Interviewer: The target is a CheY-like chemotaxis protein from Rhizobiaceae: MPILFYVDDSKDDLFYLDYIRRKQQVDVDLFCFSNPEAAFEALEERLERGDSVPDVLIADLYMPLDSGSSLIARLRRDERFSAMRLGICSGSDAVEDRERALAAGADFYLEKPLDFTGFFRNR

The starting binder is: QNINVSFEEFLAQVEEAAEKGFAAFAESFRRRLGMKEEAFSALQEVSGEFGEARTEETKREIAFAILIILKRAQRAKNQ

Co-folded model of the target and the binder:
């Protein structure tokens, strides 16, 4: 079963994604985090336990203190997580936001509201 | 119909919409918020699930999902 980390400071958007996962009966092991540091700590704890890293991590583009782009860039510089596919999502369809996300190292960009049909694309 | 209210007041609006038909409820918000097709489609789908809910907990979950869709559409309009 694929493992997905989702990072978003919006409690509403965290709830919504989990709600859609349950209603669409998506076969994914979903872990949600309200901030980038919590997600990073969880990644390090998995490594310490000898657990596999997630298959995909998706971060919201706009978060307080740290952007999703900053988290993506940090992860891309860390060889321990080089196998993860990294995505950015946003409520924005602005070309500049999409370009910034891809320039930071994201493998894909998704516009909210999210659904799971696009999460595991081969890129 | 107004989403700048307590959740209990919003839930009551959703319950009333279920009795009268969700089509008018959804279309009213589509017009007022200028909802894009994807957001409107999500609203219609989730609203339809409210009428099928069997428990108060499930109804509250669905109403909350509806509220999230509408809040997002409202933020998008204000930009």
């Amino acid at each position: 079963m694929p493992i997905l980390f989702y990072v978003d400071d919006s409690k509403d958007d965290l709830f919504y994604l989990d709600y859609i996962r349950r209603k669409q009966q998506v076969d994914v092991d979903l872990f949600c985090f309200s901030n980038p540091e919590a997600a990073f700590e969880a990644l390090e704890e998995r490594l310490e336990r000898g657990d596999s890293v997630p298959d995909v991590l998706i971060a919201d583009l706009y978060m307080p203190l740290d952007s999703g782009s900053s988290l993506i860039a940090r992860l891309r510089r860390d060889e321990r997580f080089s196998a993860m596919r990294l995505g950015i999502c946003s409520g924005s369809d602005a070309v500049e936001d999409r370009e910034r996300a891809l320039a930071a190292g994201a493998d894909f960009y998704l516009e909210k509201p999210l659904d799971f049909t696009g999460f595991f694309r081969n890129r | 119909q107004n989403i700048n209210v307590s959740f209990e007041e919003f839930l009551a609006q959703v319950e009333e919409a279920a009795e009268k038909g969700f089509a008018a409820f959804a279309e009213s918000f589509r017009r007022r918020l200028g909802m894009k097709e994807e957001a409107f489609s999500a609203l219609q789908e989730v609203s339809g699930e409210f009428g099928e809910a069997r428990t108060e907990e499930t109804k509250r979950e669905i109403a909350f999902a509806i509220l999230i869709i509408l809040k997002r559409a409202q933020r998008a309009k204000n930009q």

Designer: Every structure and binding effect we discuss is inferred by computation rather than observed in an experiment.

Interviewer: Could the binder mutation E38K strengthen binding?

Designer: Yes, the predicted gain is large. E38, in the binder's helix 3, has no lasting contact with the target, whereas lysine hydrogen-bonds to the backbone of target E111 and P113. Lysine can donate hydrogen bonds to carbonyl oxygens, and its positive charge probably suits the acidic surroundings. This variant becomes the incumbent, the design on which the next mutation is made.

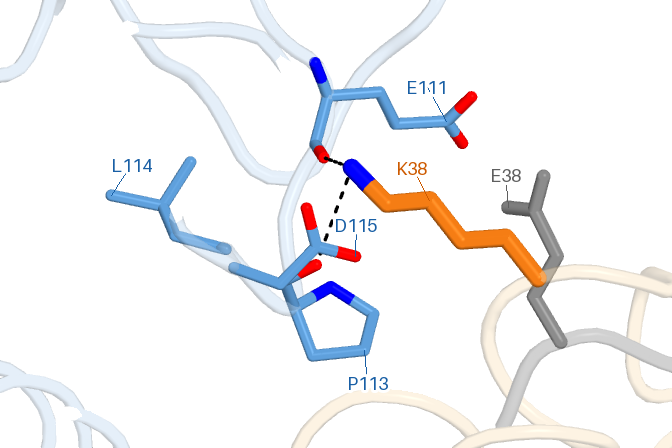
E38K near target E111, P113, L114 and D115, with the old side chain gray, the new one orange and target residues blue. Only one of the repeated predictions is pictured each time, with dashes for its possible hydrogen bonds; the discussion ignores those that don't recur across predictions.

Interviewer: Is E61M likely to harm binding?

Designer: Yes, it is predicted to. E61, in binder helix 4, lies against target F15 and Y19 and forms a salt bridge with R22. Methionine only grazes F15 and R22, apparently sacrificing both packing and charge pairing. We keep E61.

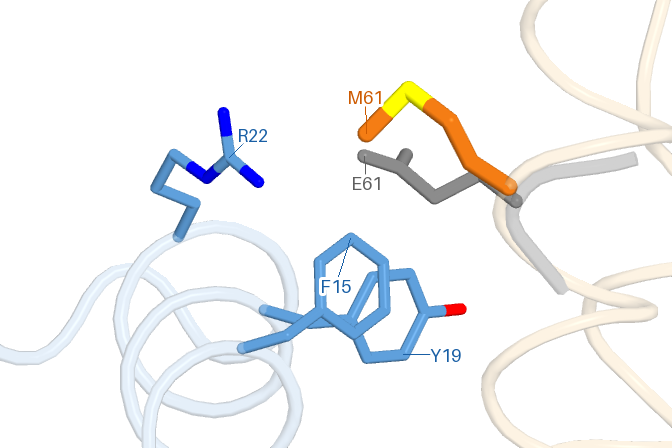
E61M with target F15, Y19 and R22.

Interviewer: Is it correct to say that K38M outperforms the incumbent?

Designer: No, it underperforms in the predictions. Methionine rests against target E111 but cannot make lysine's backbone hydrogen bonds. The two side chains are similarly long, which suggests that the charged tip is what matters.

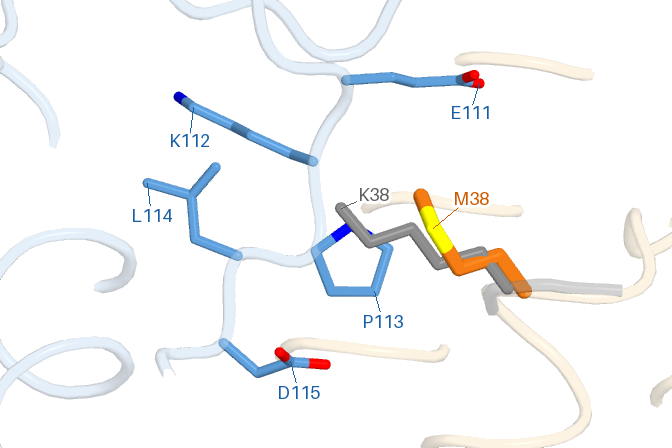
K38M beside target E111 through D115.

Interviewer: Tell me what K38A does to affinity.

Designer: It lowers the predicted affinity. Alanine just brushes target P113, and both backbone hydrogen bonds disappear again. Neither a long nor a short nonpolar side chain replaces lysine, so K38 stays.

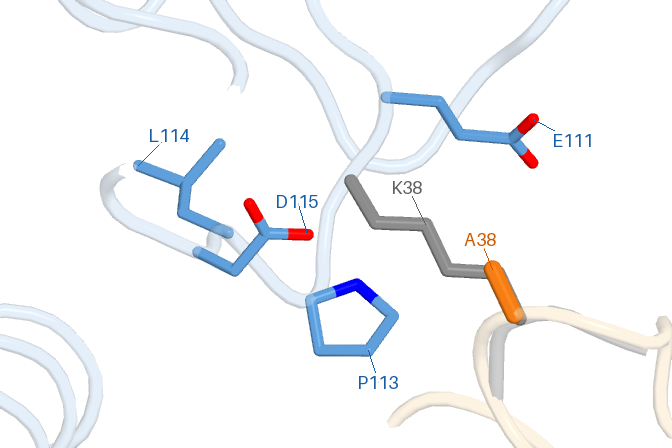
K38A with target E111, P113, L114 and D115.

Interviewer: Would swapping the incumbent for a variant with K36S and K38S improve our binder?

Designer: No, the modelled setback is large. K36, in a binder loop, forms salt bridges with target D93 and E111, while S36 hardly reaches E111. S38 trades the backbone hydrogen bonds for faint contact with E111 and P113. Removing both positive charges from beside this acidic patch plausibly explains the drop, though neither serine is assessed alone.

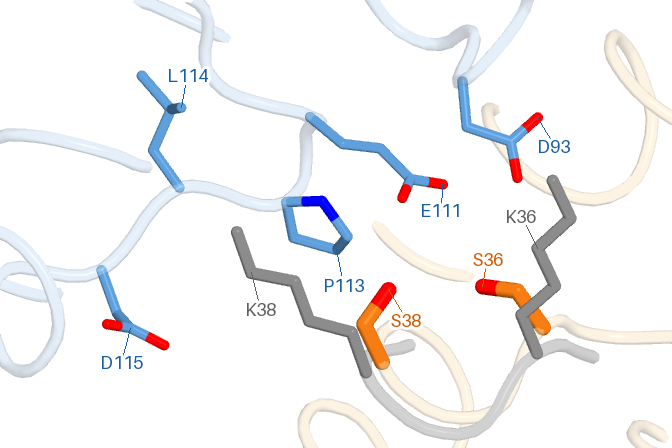
K36S and K38S with target D93, E111, P113, L114 and D115.

Interviewer: Should I prioritize I68A when choosing binders to make?

Designer: No, binding is expected to fall. I68, in helix 4, nestles against target D12, F15 and Y16, and alanine loses F15. Elsewhere, binder K38 and A39 gain packing against target P113, and binder R75 pairs with target D13, but these additions seem not to make up for the missing hydrophobic bulk.

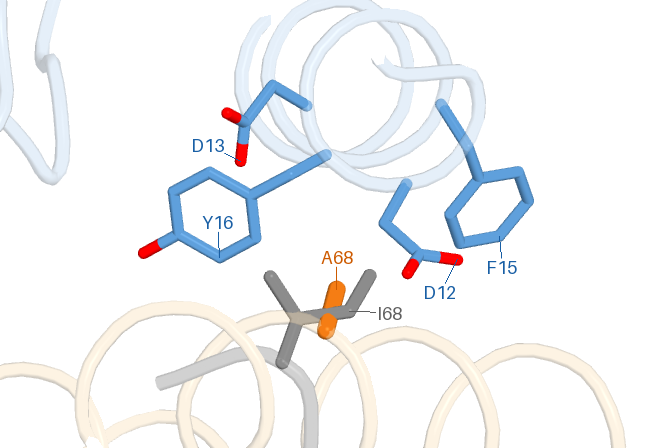
I68A with target D12, D13, F15 and Y16.

Interviewer: Could F64V together with I68M boost binding?

Designer: No, predicted binding is far worse. In the incumbent, both helix 4 residues press on target F15, and I68 also meets D12 and Y16. The variant cannot be placed reliably on the target, so there are no new contacts to interpret. A poorer fit around F15 is only a guess.

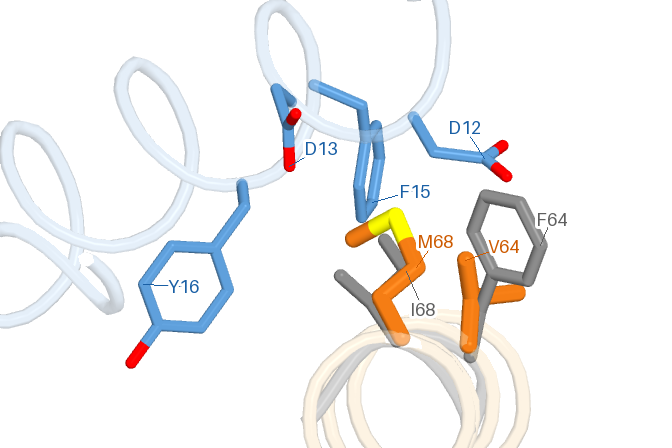
F64V and I68M with target D12, D13, F15 and Y16.

Interviewer: Is I62T likely to be harmful?

Designer: No, it is predicted to help. I62, in helix 4, packs against target Y19. Threonine preserves that packing and adds a hydrogen bond to the same tyrosine. It branches like isoleucine but carries a hydroxyl, which probably suits a partner that is both aromatic and polar. T62 joins K38 in the incumbent.

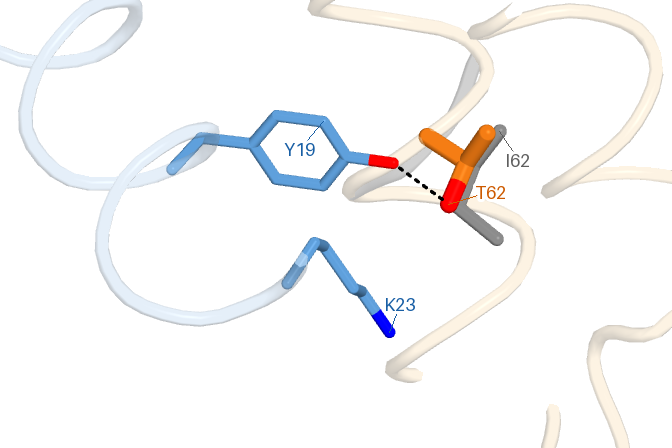
I62T with target Y19 and K23.

Interviewer: Is it fair to say that E45L with I68R beats this incumbent?

Designer: No, it is computed to fall far behind. Binder E45, in helix 3, hydrogen-bonds to target Q24, which leucine's side chain cannot do. Arginine at 68 puts a charge where isoleucine meets the rings of target F15 and Y16. Either could hurt, but the modelled arrangement is too uncertain to show how.

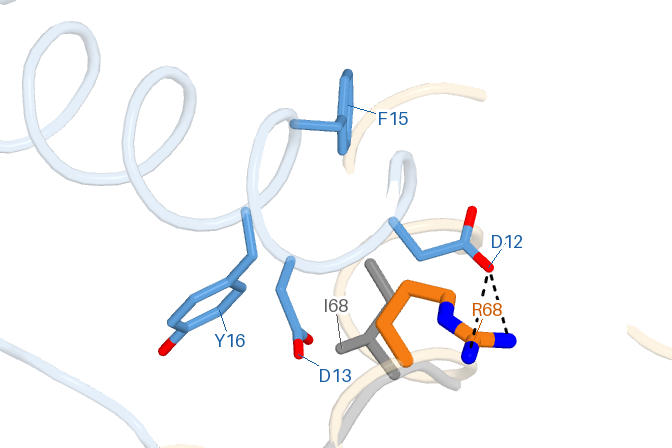
I68R with target D12, D13, F15 and Y16.

Interviewer: What do E45Q and T58K together do to affinity?

Designer: They lower it, according to the prediction. Glutamine retains the hydrogen bond to target Q24, and binder position 58, in helix 4, only skims target K23 before and after. The contacts therefore don't explain the loss. Possibly, removing a negative charge and adding a positive one is unfavorable near target R22 and K23.

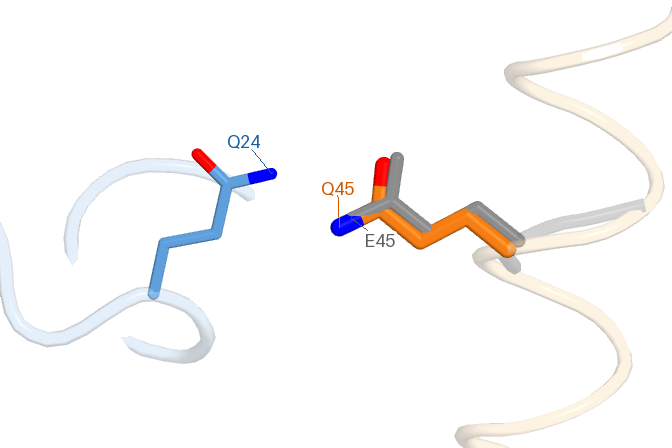
E45Q with target Q24.

Interviewer: Would switching to A42Y plus R72F be an improvement?

Designer: No, it is a large predicted setback. In helix 3, Y42 keeps alanine's contact with target P113 and adds packing and a hydrogen bond to D115. In helix 4, F72 lies against target D13, Y16, K112 and P113 but loses arginine's salt bridge to D13.

Other contacts shift too. Binder E49 and K71 gain contacts with target K23 and D12, respectively. However, binder K38 loses its hydrogen bond to target E111, binder T62 lets go of target Y19, and binder R75 approaches the like-charged target K112. The lost polar pairings may outweigh the gains, though neither mutation can be singled out.

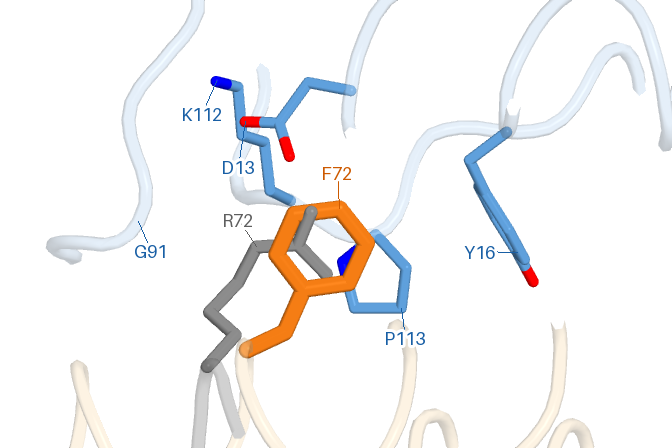
R72F with target D13, Y16, G91, K112 and P113.

Interviewer: Does E61D with I68L deserve priority?

Designer: No, expected binding drops. Aspartate maintains glutamate's contacts with target F15, Y19 and R22. Leucine still meets target D12 and F15 but loses Y16, while binder E49 gains contact with target K23. Leucine's different branching may fit less well, although the shorter acid could also contribute.

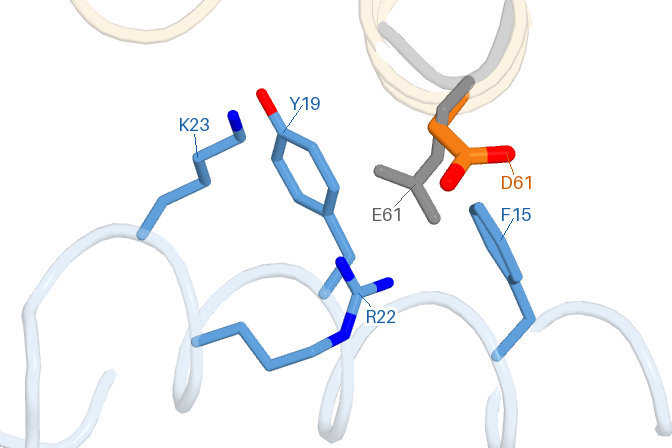
E61D with target F15, Y19, R22 and K23.

Interviewer: Could T58G and T62I tighten binding?

Designer: No, they are predicted to weaken it. Glycine gives up a glancing contact with target K23 and generally destabilizes helices. Isoleucine still sits against target Y19 but lacks the hydrogen bond. That agrees with the earlier round favoring T62, while glycine's share remains unknown.

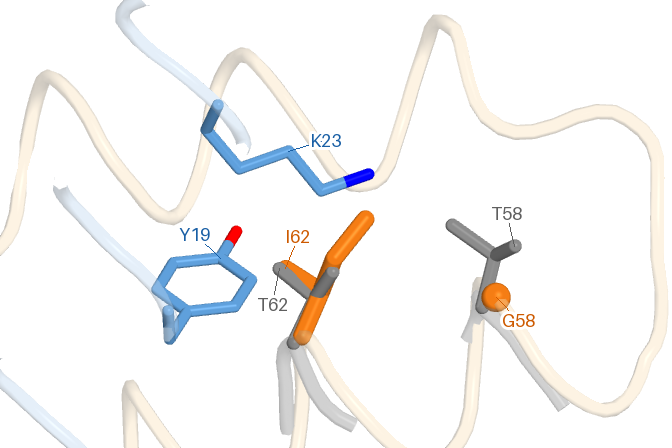
T58G and T62I with target Y19 and K23.

Interviewer: Are V46R and F64I together likely to do harm?

Designer: Yes, modelled binding declines. V46, in binder helix 3, leans on target Y19, whereas arginine finds no stable partner. I64 touches target Y16 and Y19 as well as the F15 that phenylalanine meets. The binder sits differently on the target, however, so those extra contacts need not mean a better fit.

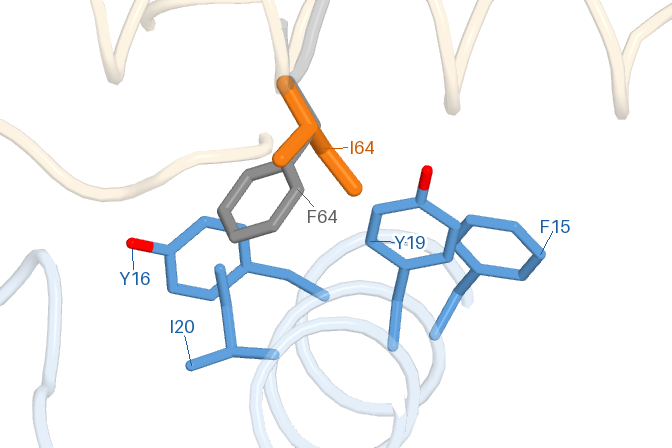
F64I with target F15, Y16, Y19 and I20, the old binder superimposed on the new pose.

Interviewer: Would it be accurate to say that I68S outperforms the incumbent?

Designer: No, its predicted binding is far weaker. Serine keeps target D12 but loses F15 and Y16, and binder A65 also parts from Y16. New salt bridges from binder R75 to target D12 and D13 don't rescue it. Together with the alanine round, this suggests that the aromatic patch needs a substantial nonpolar side chain.

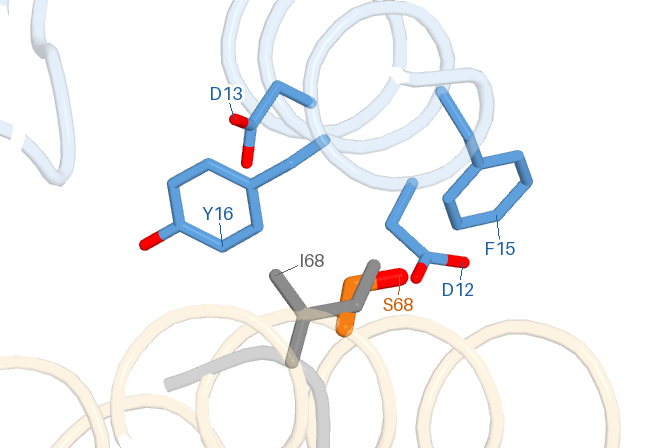
I68S with target D12, D13, F15 and Y16.

Interviewer: Tell me how T58D with A76L affects affinity.

Designer: The pair raises predicted affinity. Both are in helix 4. Aspartate turns threonine's marginal contact with target K23 into a salt bridge, and leucine lightly touches target G91 and S92, where alanine has no persistent contact. The charge pairing is a plausible reason, but neither mutation is assessed alone. Both enter the incumbent.

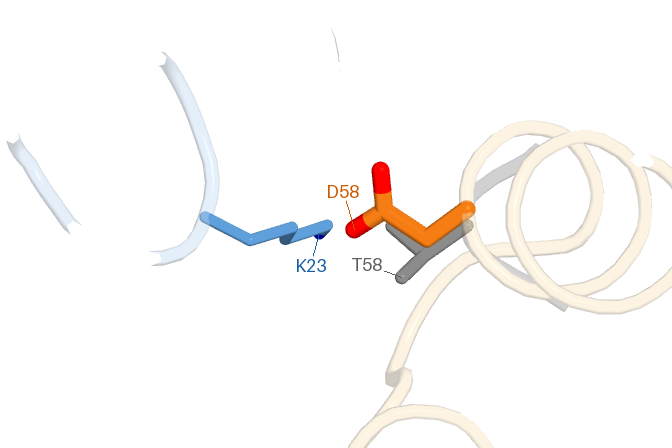
T58D with target K23.

Interviewer: Would replacing that incumbent with its A42I variant improve matters?

Designer: No, the computed result is a setback. Alanine and isoleucine both pack against target P113, and binder A39 now does too, so the contacts offer no clear cause. The site may have little room for a bulkier residue. We keep A42.

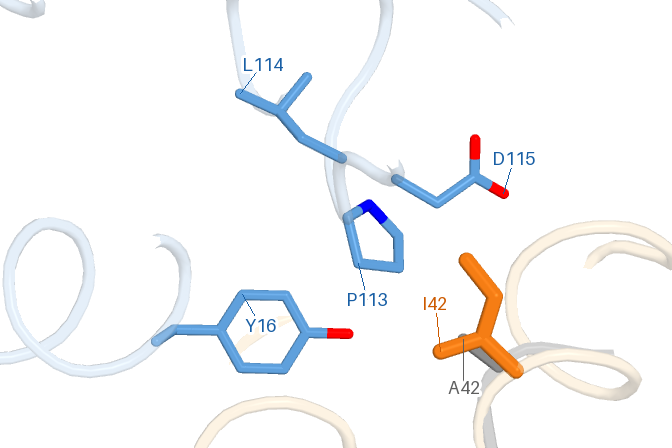
A42I with target Y16, P113, L114 and D115.

Interviewer: Which design comes out best overall?

Designer: The one carrying E38K, T58D, I62T and A76L. It is predicted to bind far better than the start, and its interface is modelled with confidence. Its sequence is: QNINVSFEEFLAQVEEAAEKGFAAFAESFRRRLGMKEKAFSALQEVSGEFGEARTEEDKRETAFAILIILKRAQRLKNQ

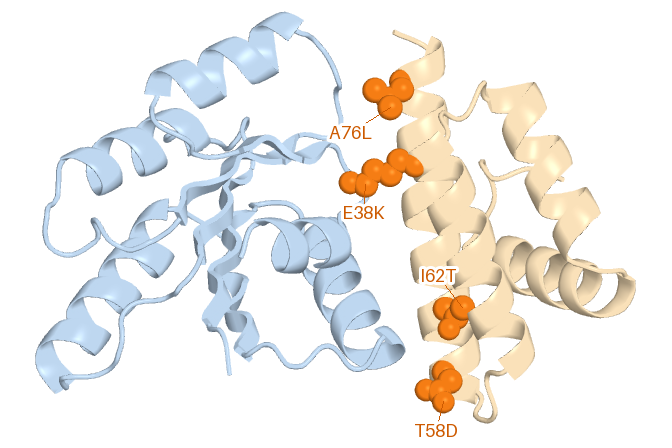
The final complex, with the target pale blue, the binder pale orange and side chains that differ from the start as orange spheres.

Interviewer: What does this target want from a binder?

Designer: The predictions favor a nonpolar center with matched polar groups around it. Binder V46, F64, A65, I68 and I69 cover target F15, Y16 and Y19, with the clearest evidence for isoleucine at 68. Threonine at 62 offers target Y19 both packing and a hydrogen bond.

On the acidic side, they favor lysine at 38 for the backbone of target E111 and P113. Binder K36 pairs with target D93 and E111, and binder R72 with target D13. On the basic side, binder E61 and D58 pair with target R22 and K23, respectively. Support for positions 36, 46, 58, 64 and 72 comes from paired mutations, so it is less certain.

The predictions argue against shrinking I68 or making it polar, enlarging A42, and trading matched charges for nonpolar side chains, even when new contacts appear elsewhere.